Mutational analysis of an antibody Fv designed against a DUF4224 domain-containing protein

The starting design was an antibody Fv directed at a DUF4224 domain-containing protein from Planctomycetia. All structures and binding changes described here are computational predictions, not observations.

Target sequence: MARPTHDKPISPDERQLAERLGFVTGKWYWIRRSDGSLSPHLFHRIEVDAQGNYVGQFFVGSFLRRFPLSAAVGEATMPRKR

Starting design: VH: QVQLQESGPGLVAPSQSLSITCTVSGFSLTSYNVNWVRQPPGKGLEWLGMIAFSGKLYYNSALKSRLSISKDNSKSQVFLKMNSLHTDDTARYYCARTRTDYIKYWGQGTTVTVSS VL: DIVLTQSPASLSASVGETVTITCRASGNLDDDLAWYQQKQGKSPQLLVYYASDLADGVPSRFSGSGSGTQYSLKINSLQPDDFGSYYCQHLGDDQVTFGGGTKLEIK

Predicted complex (target, then binder):
């Protein structure tokens, strides 16, 4: 099982893996939250959890937070802020 | 190797201001967030605030009126200022790096005593 | 704002015993909970993140579990080095929140 990679630069291999899984660093995705609502979050990188499953790190404000990849229900196109 | 080191005044009088410097090495302040956490003697951990890699500021809402956090990316330094000190502000003050929603790297902490 | 309530506030146990410390949240955390160990006079050390993931170098006798609003840290076969204080932590939207702590003392 690979160690978490959150402290290392994103390698080309890791980026390529993320793209095969449907995720591009710097793109926005709709995340289904625990209350059933959707919120858009910026994808950062793939992580492997303790069970060996791929999960995604997404920005929530200034923090990276881990979500299961299944919580991402589609790519979001974010309008410019006013 | 990631390191954070706090440097503060040790002893400060009530009603004065506290200034603590966190000097970091092994990472860039443009890539990581730095948090301030304190711990009064014999008590638990209290988050004070954070300066994000972007420069965006977050503060504990209960202390916000007395706190100011800033940084100098080129000097690898983060600064905490707290105004209008009370004896209840006596604590060990930590800076800690995060980019995720958990904190892996902590400084050693510096003890500040607020006493007349 | 999320409030974290740890229990017990203090606990006495002997070397070799198994103990469990709990952290109860005022709302669903979606497993976004970390555990820290703090020995007297030292900085906190990360033990567990995302409810159940062990940090590098942490002995396997530590384990985290739970979901939703209720989380636990279990320490099997207590060692002398395990005595100290334990804190849970959650990140909310704009706030980092710590539990009140659990002091684990030698019986």
């Amino acid at each position: 099982m690979a160690r978490p990679t959150h402290d290392k630069p994103i390698s080309p291999d890791e980026r390529q893996l993320a793209e095969r899984l449907g995720f591009v660093t710097g793109k926005w995705y709709w995340i289904r939250r625990s209350d059933g609502s959707l919120s858009p979050h910026l994808f950062h990188r793939i992580e492997v959890d303790a069970q060996g499953n791929y999960v995604g790190q997404f920005f929530v404000g200034s923090f990276l937070r881990r979500f299961p990849l299944s919580a991402a229900v589609g790519e979001a196109t974010m309008p410019r802020k006013r | 190797q990631v390191q954070l080191q706090e440097s503060g005044p040790g002893l400060v009088a009530p009603s004065q201001s506290l200034s603590i410097t966190c000097t970091v090495s092994g990472f860039s302040l443009t890539s990581y967030n730095v948090n301030w956490v304190r711990q009064p003697p014999g008590k638990g951990l209290e988050w004070l605030g954070m300066i994000a890699f972007s420069g965006k500021l977050y503060y504990n809402s209960a202390l916000k009126s007395r706190l100011s956090i800033s940084k100098d990316n080129s000097k690898s330094q983060v600064f905490l200022k707290m105004n209008s000190l009370h004896t209840d502000d006596t604590a060990r003050y930590y800076c800690a790096r995060t980019r995720t929603d958990y904190i892996k790297y902590w400084g050693q902490g510096t003890t500040v005593t607020v006493s007349s | 704002d999320i409030v974290l309530t740890q229990s017990p506030a203090s606990l006495s146990a002997s070397v070799g015993e198994t103990v469990t410390i709990t952290c109860r949240a005022s709302g669903n955390l979606d497993d976004d909970l970390a555990w820290y160990q703090q020995k007297q006079g030292k900085s906190p050390q990360l033990l567990v993140y995302y409810a159940s993931d062990l940090a590098d170098g942490v002995p396997s006798r530590f384990s985290g579990s739970g979901s939703g609003t209720q989380y636990s840290l279990k320490i099997n076969s207590l060692q002398p080095d395990d005595f100290g204080s334990y804190y849970c932590q959650h990140l909310g939207d704009d706030q980092v929140t710590f539990g009140g702590g659990t002091k684990l003392e030698i019986k």

Residues are numbered sequentially along each chain, not by an antibody numbering scheme. The Fv sat over target S62 to R66, a loop running into a strand. VH CDR-H1 and CDR-H2 hydrogen-bonded to target S62, while VH M50 and VL L91 lay against target F63. CDR-H3 paired with the backbone of target L64 and reached H6 and D7. The VL loops met target S34, R65 and R66.

Mutant 1. The short version for VH K56L + VL D30L: likely worse binding. In the starting design, VH K56 only grazed target S62, while VL D30 in CDR-L1 hydrogen-bonded to target S34. Leucine cannot make that bond, a plausible cost, but the mutant could not be placed reliably on the target.

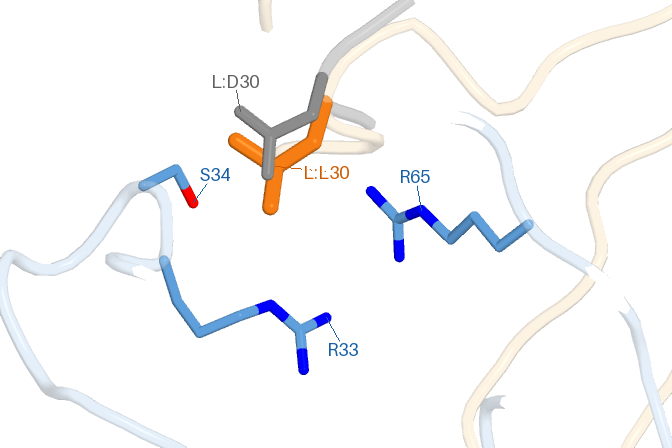
VL D30L, overlaid on the earlier pose near target R33, S34 and R65, with the old side chain gray, the new one orange and target residues blue. In every panel, a dashed line is a polar contact in that particular model; the discussion ignores those that don't recur across predictions.

Mutant 2. Bearing VL Y49V + L91I, the binder was predicted to bind the target less strongly. Framework residue VL Y49 had lightly touched target E47 and R66, and VL L91 in CDR-L3 had rested against target F63. Both replacements branch close to the backbone and may have fitted less well, although no dependable pose emerged to show this.

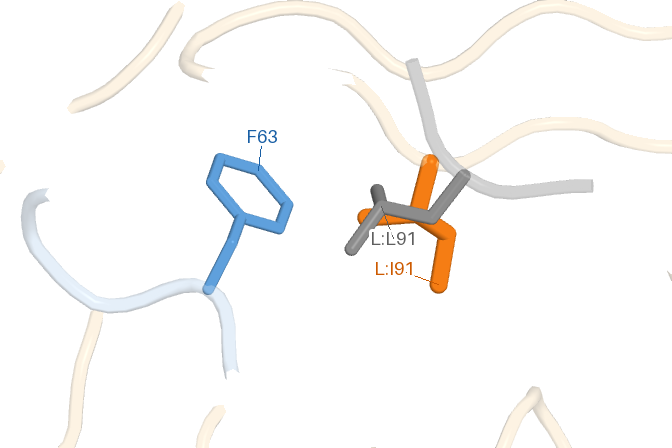
VL L91I beside target F63.

Mutant 3. The predicted effect of VH N33E + R99Q on binding was negative. VH N33 in CDR-H1 had hydrogen-bonded to the backbone of target S62, and a glutamate side chain normally cannot donate such a bond. VH R99 in CDR-H3 had lain along target L64, bonding backbone to backbone. The mutant's pose was uncertain, leaving its contacts unknown.

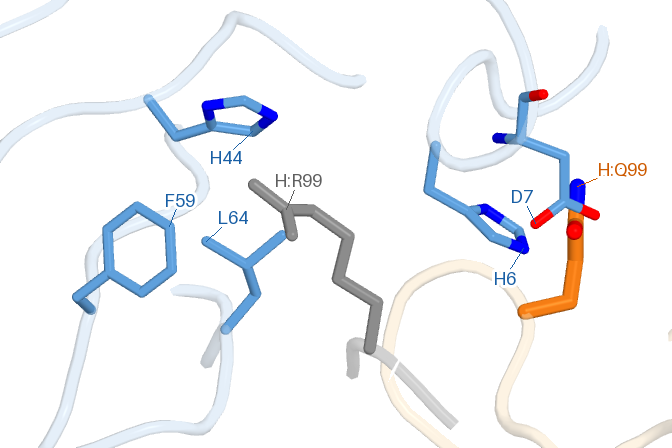
VH R99Q, overlaid on the earlier pose with target H6, D7, H44, F59 and L64.

Mutant 4. The binder bearing VH A52T + VL D30V was expected to engage the target less tightly than the running best, still the starting design. VH A52 had been marginal to target S62. Valine at VL 30, like leucine, offered target S34 no polar partner. That shared loss suggested a cause, but neither substitution was tested alone, and the pose was again unresolved.

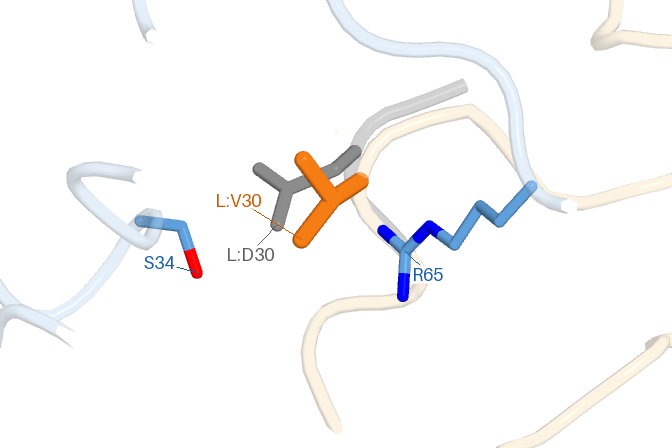
VL D30V, overlaid on the earlier pose with target S34 and R65.

Mutant 5. For predicted binding to the target, VH N33E + R99E was harmful. This pair again removed the asparagine that bonded to target S62, and it reversed the charge at VH 99, near acidic target D7. No trustworthy pose was obtained. Because mutant 3 also carried VH N33E, that mutation could have accounted for both results.

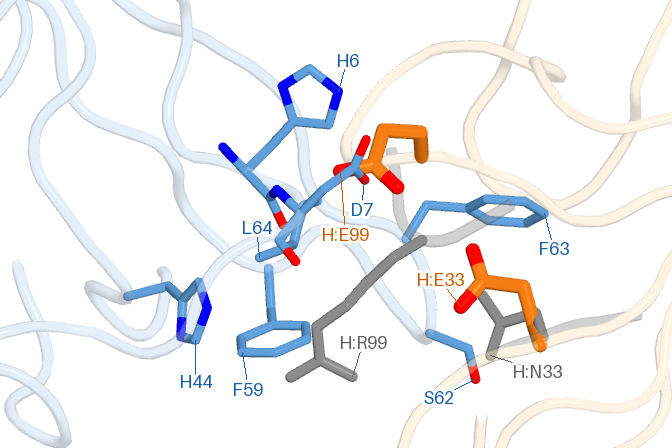
VH R99E and N33E, overlaid on the earlier pose with target H6, D7, H44, F59, S62, F63 and L64.

Mutant 6. VH R99W + VL Y50E likely worsened binding. VL Y50 in CDR-L2 had lain against target R66 and hydrogen-bonded to its backbone. Glutamate complements arginine in charge but lacks the ring's broad surface, while tryptophan added bulk near target L64. With the binder's position uncertain, either could have been responsible.

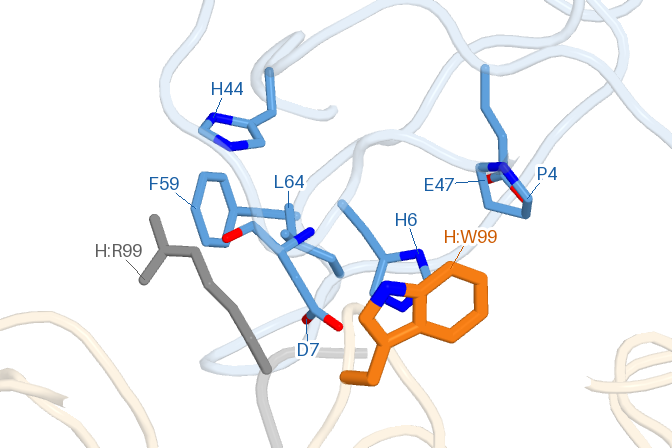
VH R99W, overlaid on the earlier pose with target P4, H6, D7, H44, E47, F59 and L64.

Mutant 7. With VH S31D + R99Y, the binder bound more strongly in the model and became the running best. VH Y99 gave up the arginine's contacts with target L64 and settled against target H6 and D7, where its ring may have suited the loop. VH 31 made no lasting contact before or after, though an indirect contribution was possible. Elsewhere, VH Y58 gained contact with target F63 and VL Y50 with target V55, while VL N28 traded its hydrogen bond to target S34 for simple packing.

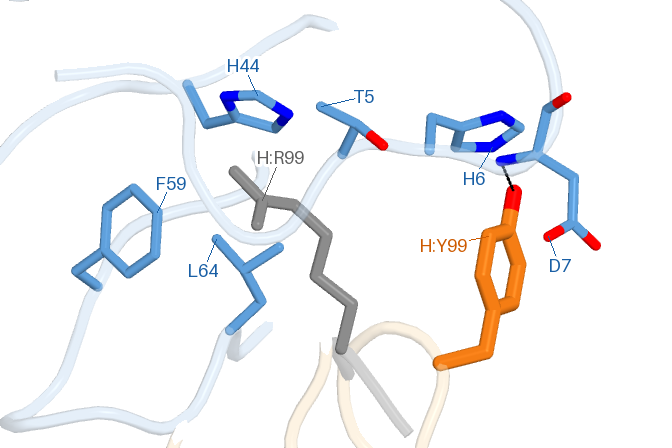
VH R99Y with target T5, H6, D7, H44, F59 and L64.

Mutant 8. The computed effect of VH T100S + VL D30E on binding was strongly negative. In the running best, VH T100 rested on target L64 and VL D30 bonded to target S34. Both changes were conservative, removing a methyl group and adding a methylene. The mutant had no reliable pose, and the earlier contacts did not explain so large a loss.

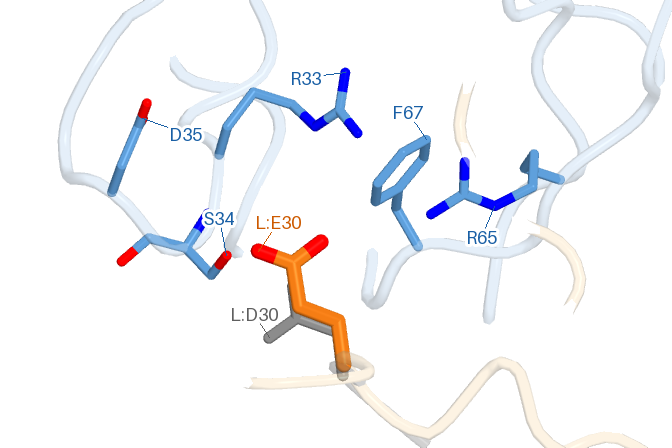
VL D30E, overlaid on the earlier pose with target R33, S34, D35, R65 and F67.

Mutant 9. The binder bearing VH T98D + VL D30E was predicted to engage the target far more tightly than the running best, and replaced it. Where aspartate had only bonded to target S34, VL E30 formed salt bridges with target R33 and R65, lay against S34 and bonded to its backbone. The longer side chain apparently brought the charge within reach of the arginines. VH 98 went from no persistent contact to brushing target R3. Since VL D30E also appeared in mutant 8, any benefit from it depended on the accompanying mutation.

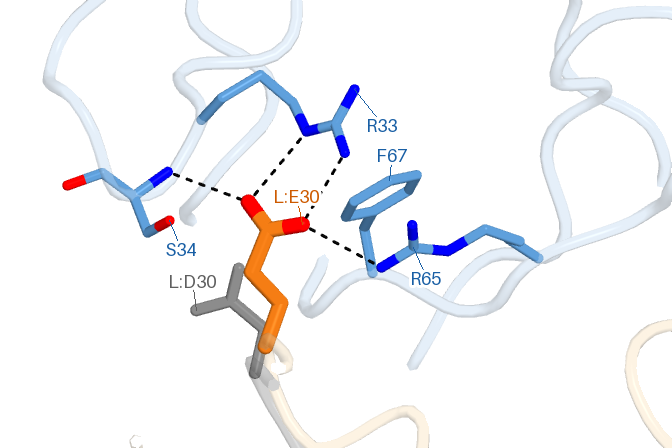
VL D30E with target R33, S34, R65 and F67.

Mutant 10. For modelled binding, VH T100V + VL D93S was very harmful. VL D93 in CDR-L3 had formed a salt bridge with target R33 and touched V60, and serine removed its charge. Valine kept the shape of VH T100, next to target L64, but lacked its hydroxyl. Either polar loss may have mattered, and no credible pose was available to clarify this.

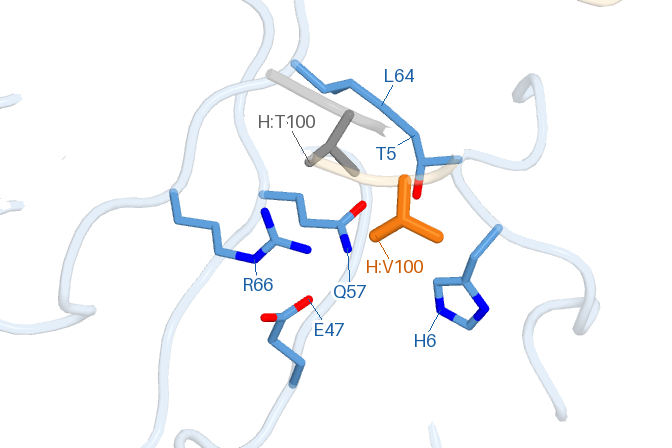
VH T100V, overlaid on the earlier pose with target T5, H6, E47, Q57, L64 and R66.

Mutant 11. The short version for VL S52W + L91H: likely little or no change. VL W52 replaced a hydrogen bond to target Q51 with packing against it. VL H91 kept the contact with target F63 but lost the leucine's packing and backbone hydrogen bond to R65, while VH D101 gained packing against target L64. Gains and losses may have cancelled, and neither mutation was retained.

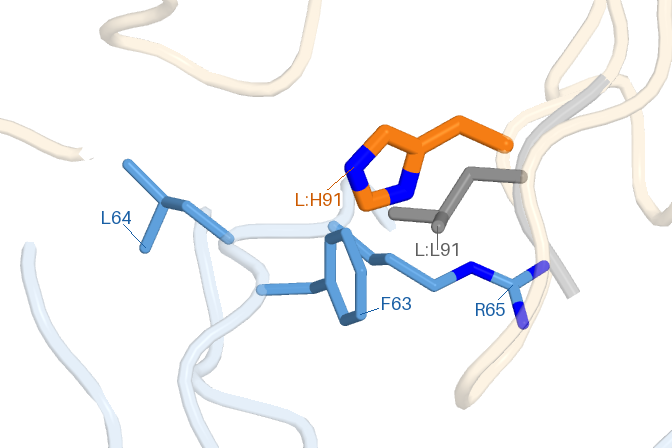
VL L91H with target F63, L64 and R65.

Mutant 12. Bearing VH Y32W + Y58M, the binder was predicted to bind much less strongly. VH Y58 in CDR-H2 had hydrogen-bonded to both the side chain and backbone of target S62 and covered S62 and F63. Methionine, with neither ring nor hydroxyl, only skimmed S62, and VL L91 also lost its packing against target R65. VH 32 stayed peripheral, near target H6, so losing VH Y58 seemed the likelier cause.

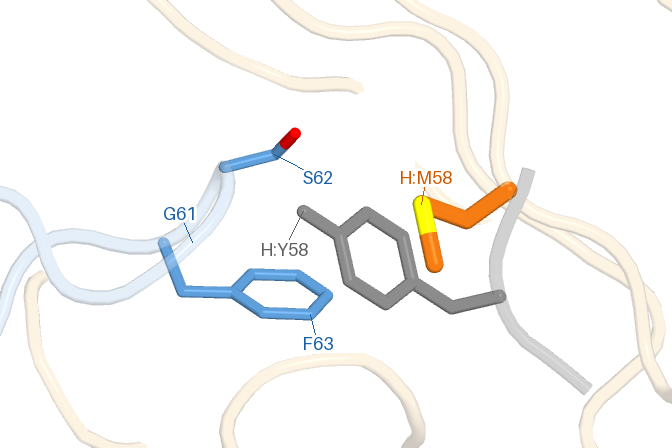
VH Y58M with target G61, S62 and F63.

Mutant 13. The predicted effect of VH N33Y + Y102G was strongly negative. The Fv adopted a different pose, in which VH Y33 had lost the asparagine's bond to target S62 and merely brushed R66. VH G102 lost the tyrosine's light contact with target R66. Together with mutants 3 and 5, this suggested that VH 33 needed a compact hydrogen-bond donor, though it was never changed alone.

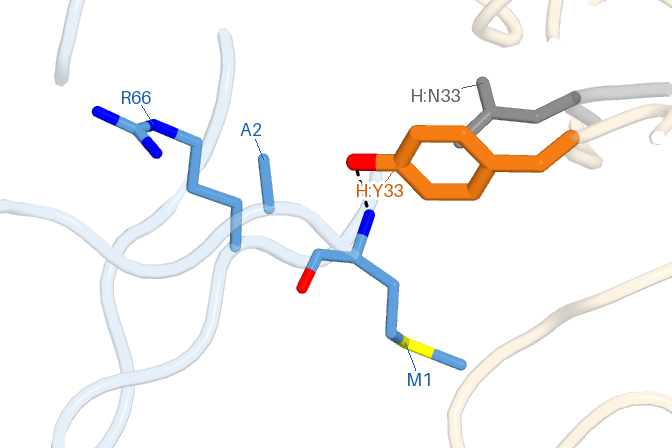
VH N33Y with target M1, A2 and R66, with the old binder overlaid on the new pose.

Mutant 14. The binder bearing VL E30D + D32E was expected to engage the target far less tightly than the running best. VL E30 had bridged target R33 and R65, and VL D32 had paired closely with R65. The swap preserved charge, yet the pose became uncertain, suggesting that the placement of each carboxylate mattered.

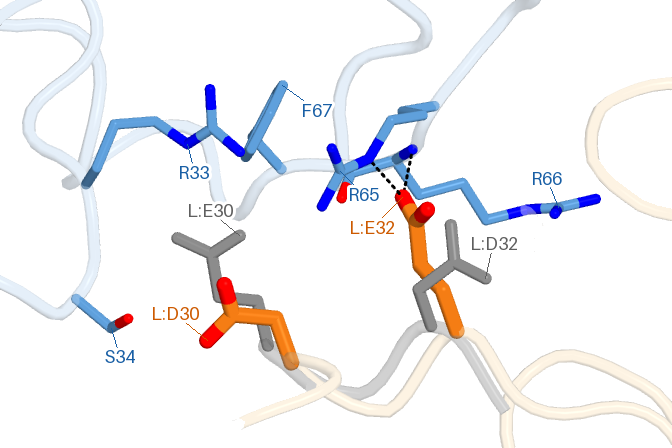
VL E30D and D32E with target R33, S34, R65, R66 and F67.

Mutant 15. For predicted binding, VH T100S + D101G was beneficial, and the mutant became the running best. VH S100 exchanged packing against target L64 for a hydrogen bond to D7 and, through its backbone, one to R66. VH G101 only grazed target L64, giving up the aspartate's backbone bond there, its packing against R65 and its salt bridge with R66. VH Y102 closed onto target R66, and VH Y99 left target H6. Glycine's flexibility may have let CDR-H3 resettle, which could explain why VH T100S fared differently in mutant 8, although the background also differed.

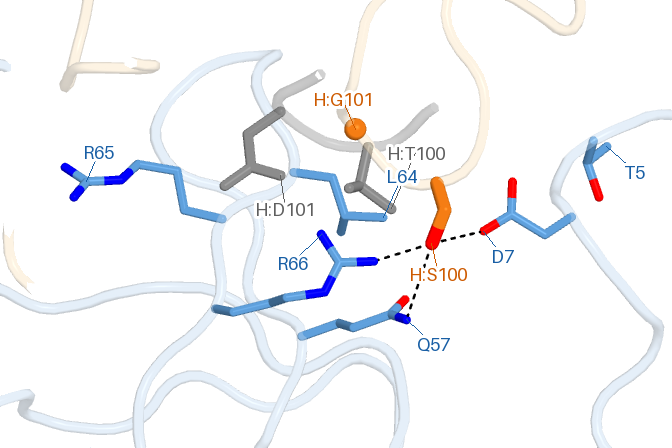
VH T100S and D101G with target T5, D7, Q57, L64, R65 and R66.

Mutant 15 was the best design overall, with a confidently modelled interface and much stronger predicted binding than the start. It carried VH S31D + T98D + R99Y + T100S + D101G and VL D30E.

Final design: VH: QVQLQESGPGLVAPSQSLSITCTVSGFSLTDYNVNWVRQPPGKGLEWLGMIAFSGKLYYNSALKSRLSISKDNSKSQVFLKMNSLHTDDTARYYCARDYSGYIKYWGQGTTVTVSS VL: DIVLTQSPASLSASVGETVTITCRASGNLEDDLAWYQQKQGKSPQLLVYYASDLADGVPSRFSGSGSGTQYSLKINSLQPDDFGSYYCQHLGDDQVTFGGGTKLEIK

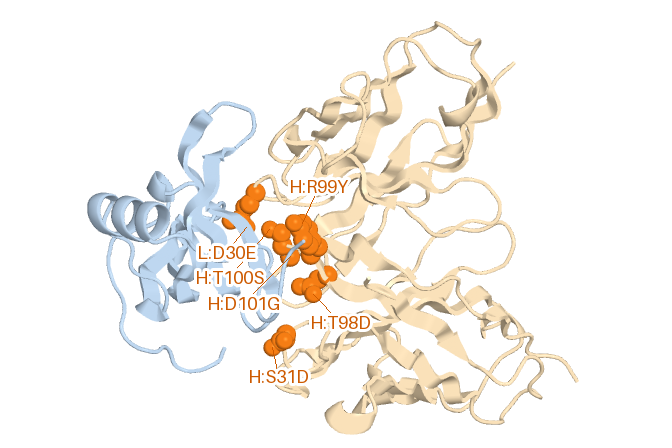
The final complex, with the target pale blue, the binder pale orange and side chains that differ from the start as orange spheres.

The predictions favored carboxylates of the right reach around target R33 and R65: glutamate at VL 30 and aspartate at VL 32 and 93. At target S62 and F63, they favored the amide of VH N33 and the ring and hydroxyl of VH Y58, with VH M50, VL L91 and VL V96 giving F63 nonpolar cover. Target R66 was met by tyrosines at VL 49, VL 50 and VH 102, and target D7 by VH Y99 and a small polar VH S100, followed by glycine. As mutations came in pairs, these preferences are inferences. The models argued against nonpolar residues at VL 30, swapping the lengths of the CDR-L1 acids, enlarging VH N33, and removing the tyrosine at VH 58 or VL 50.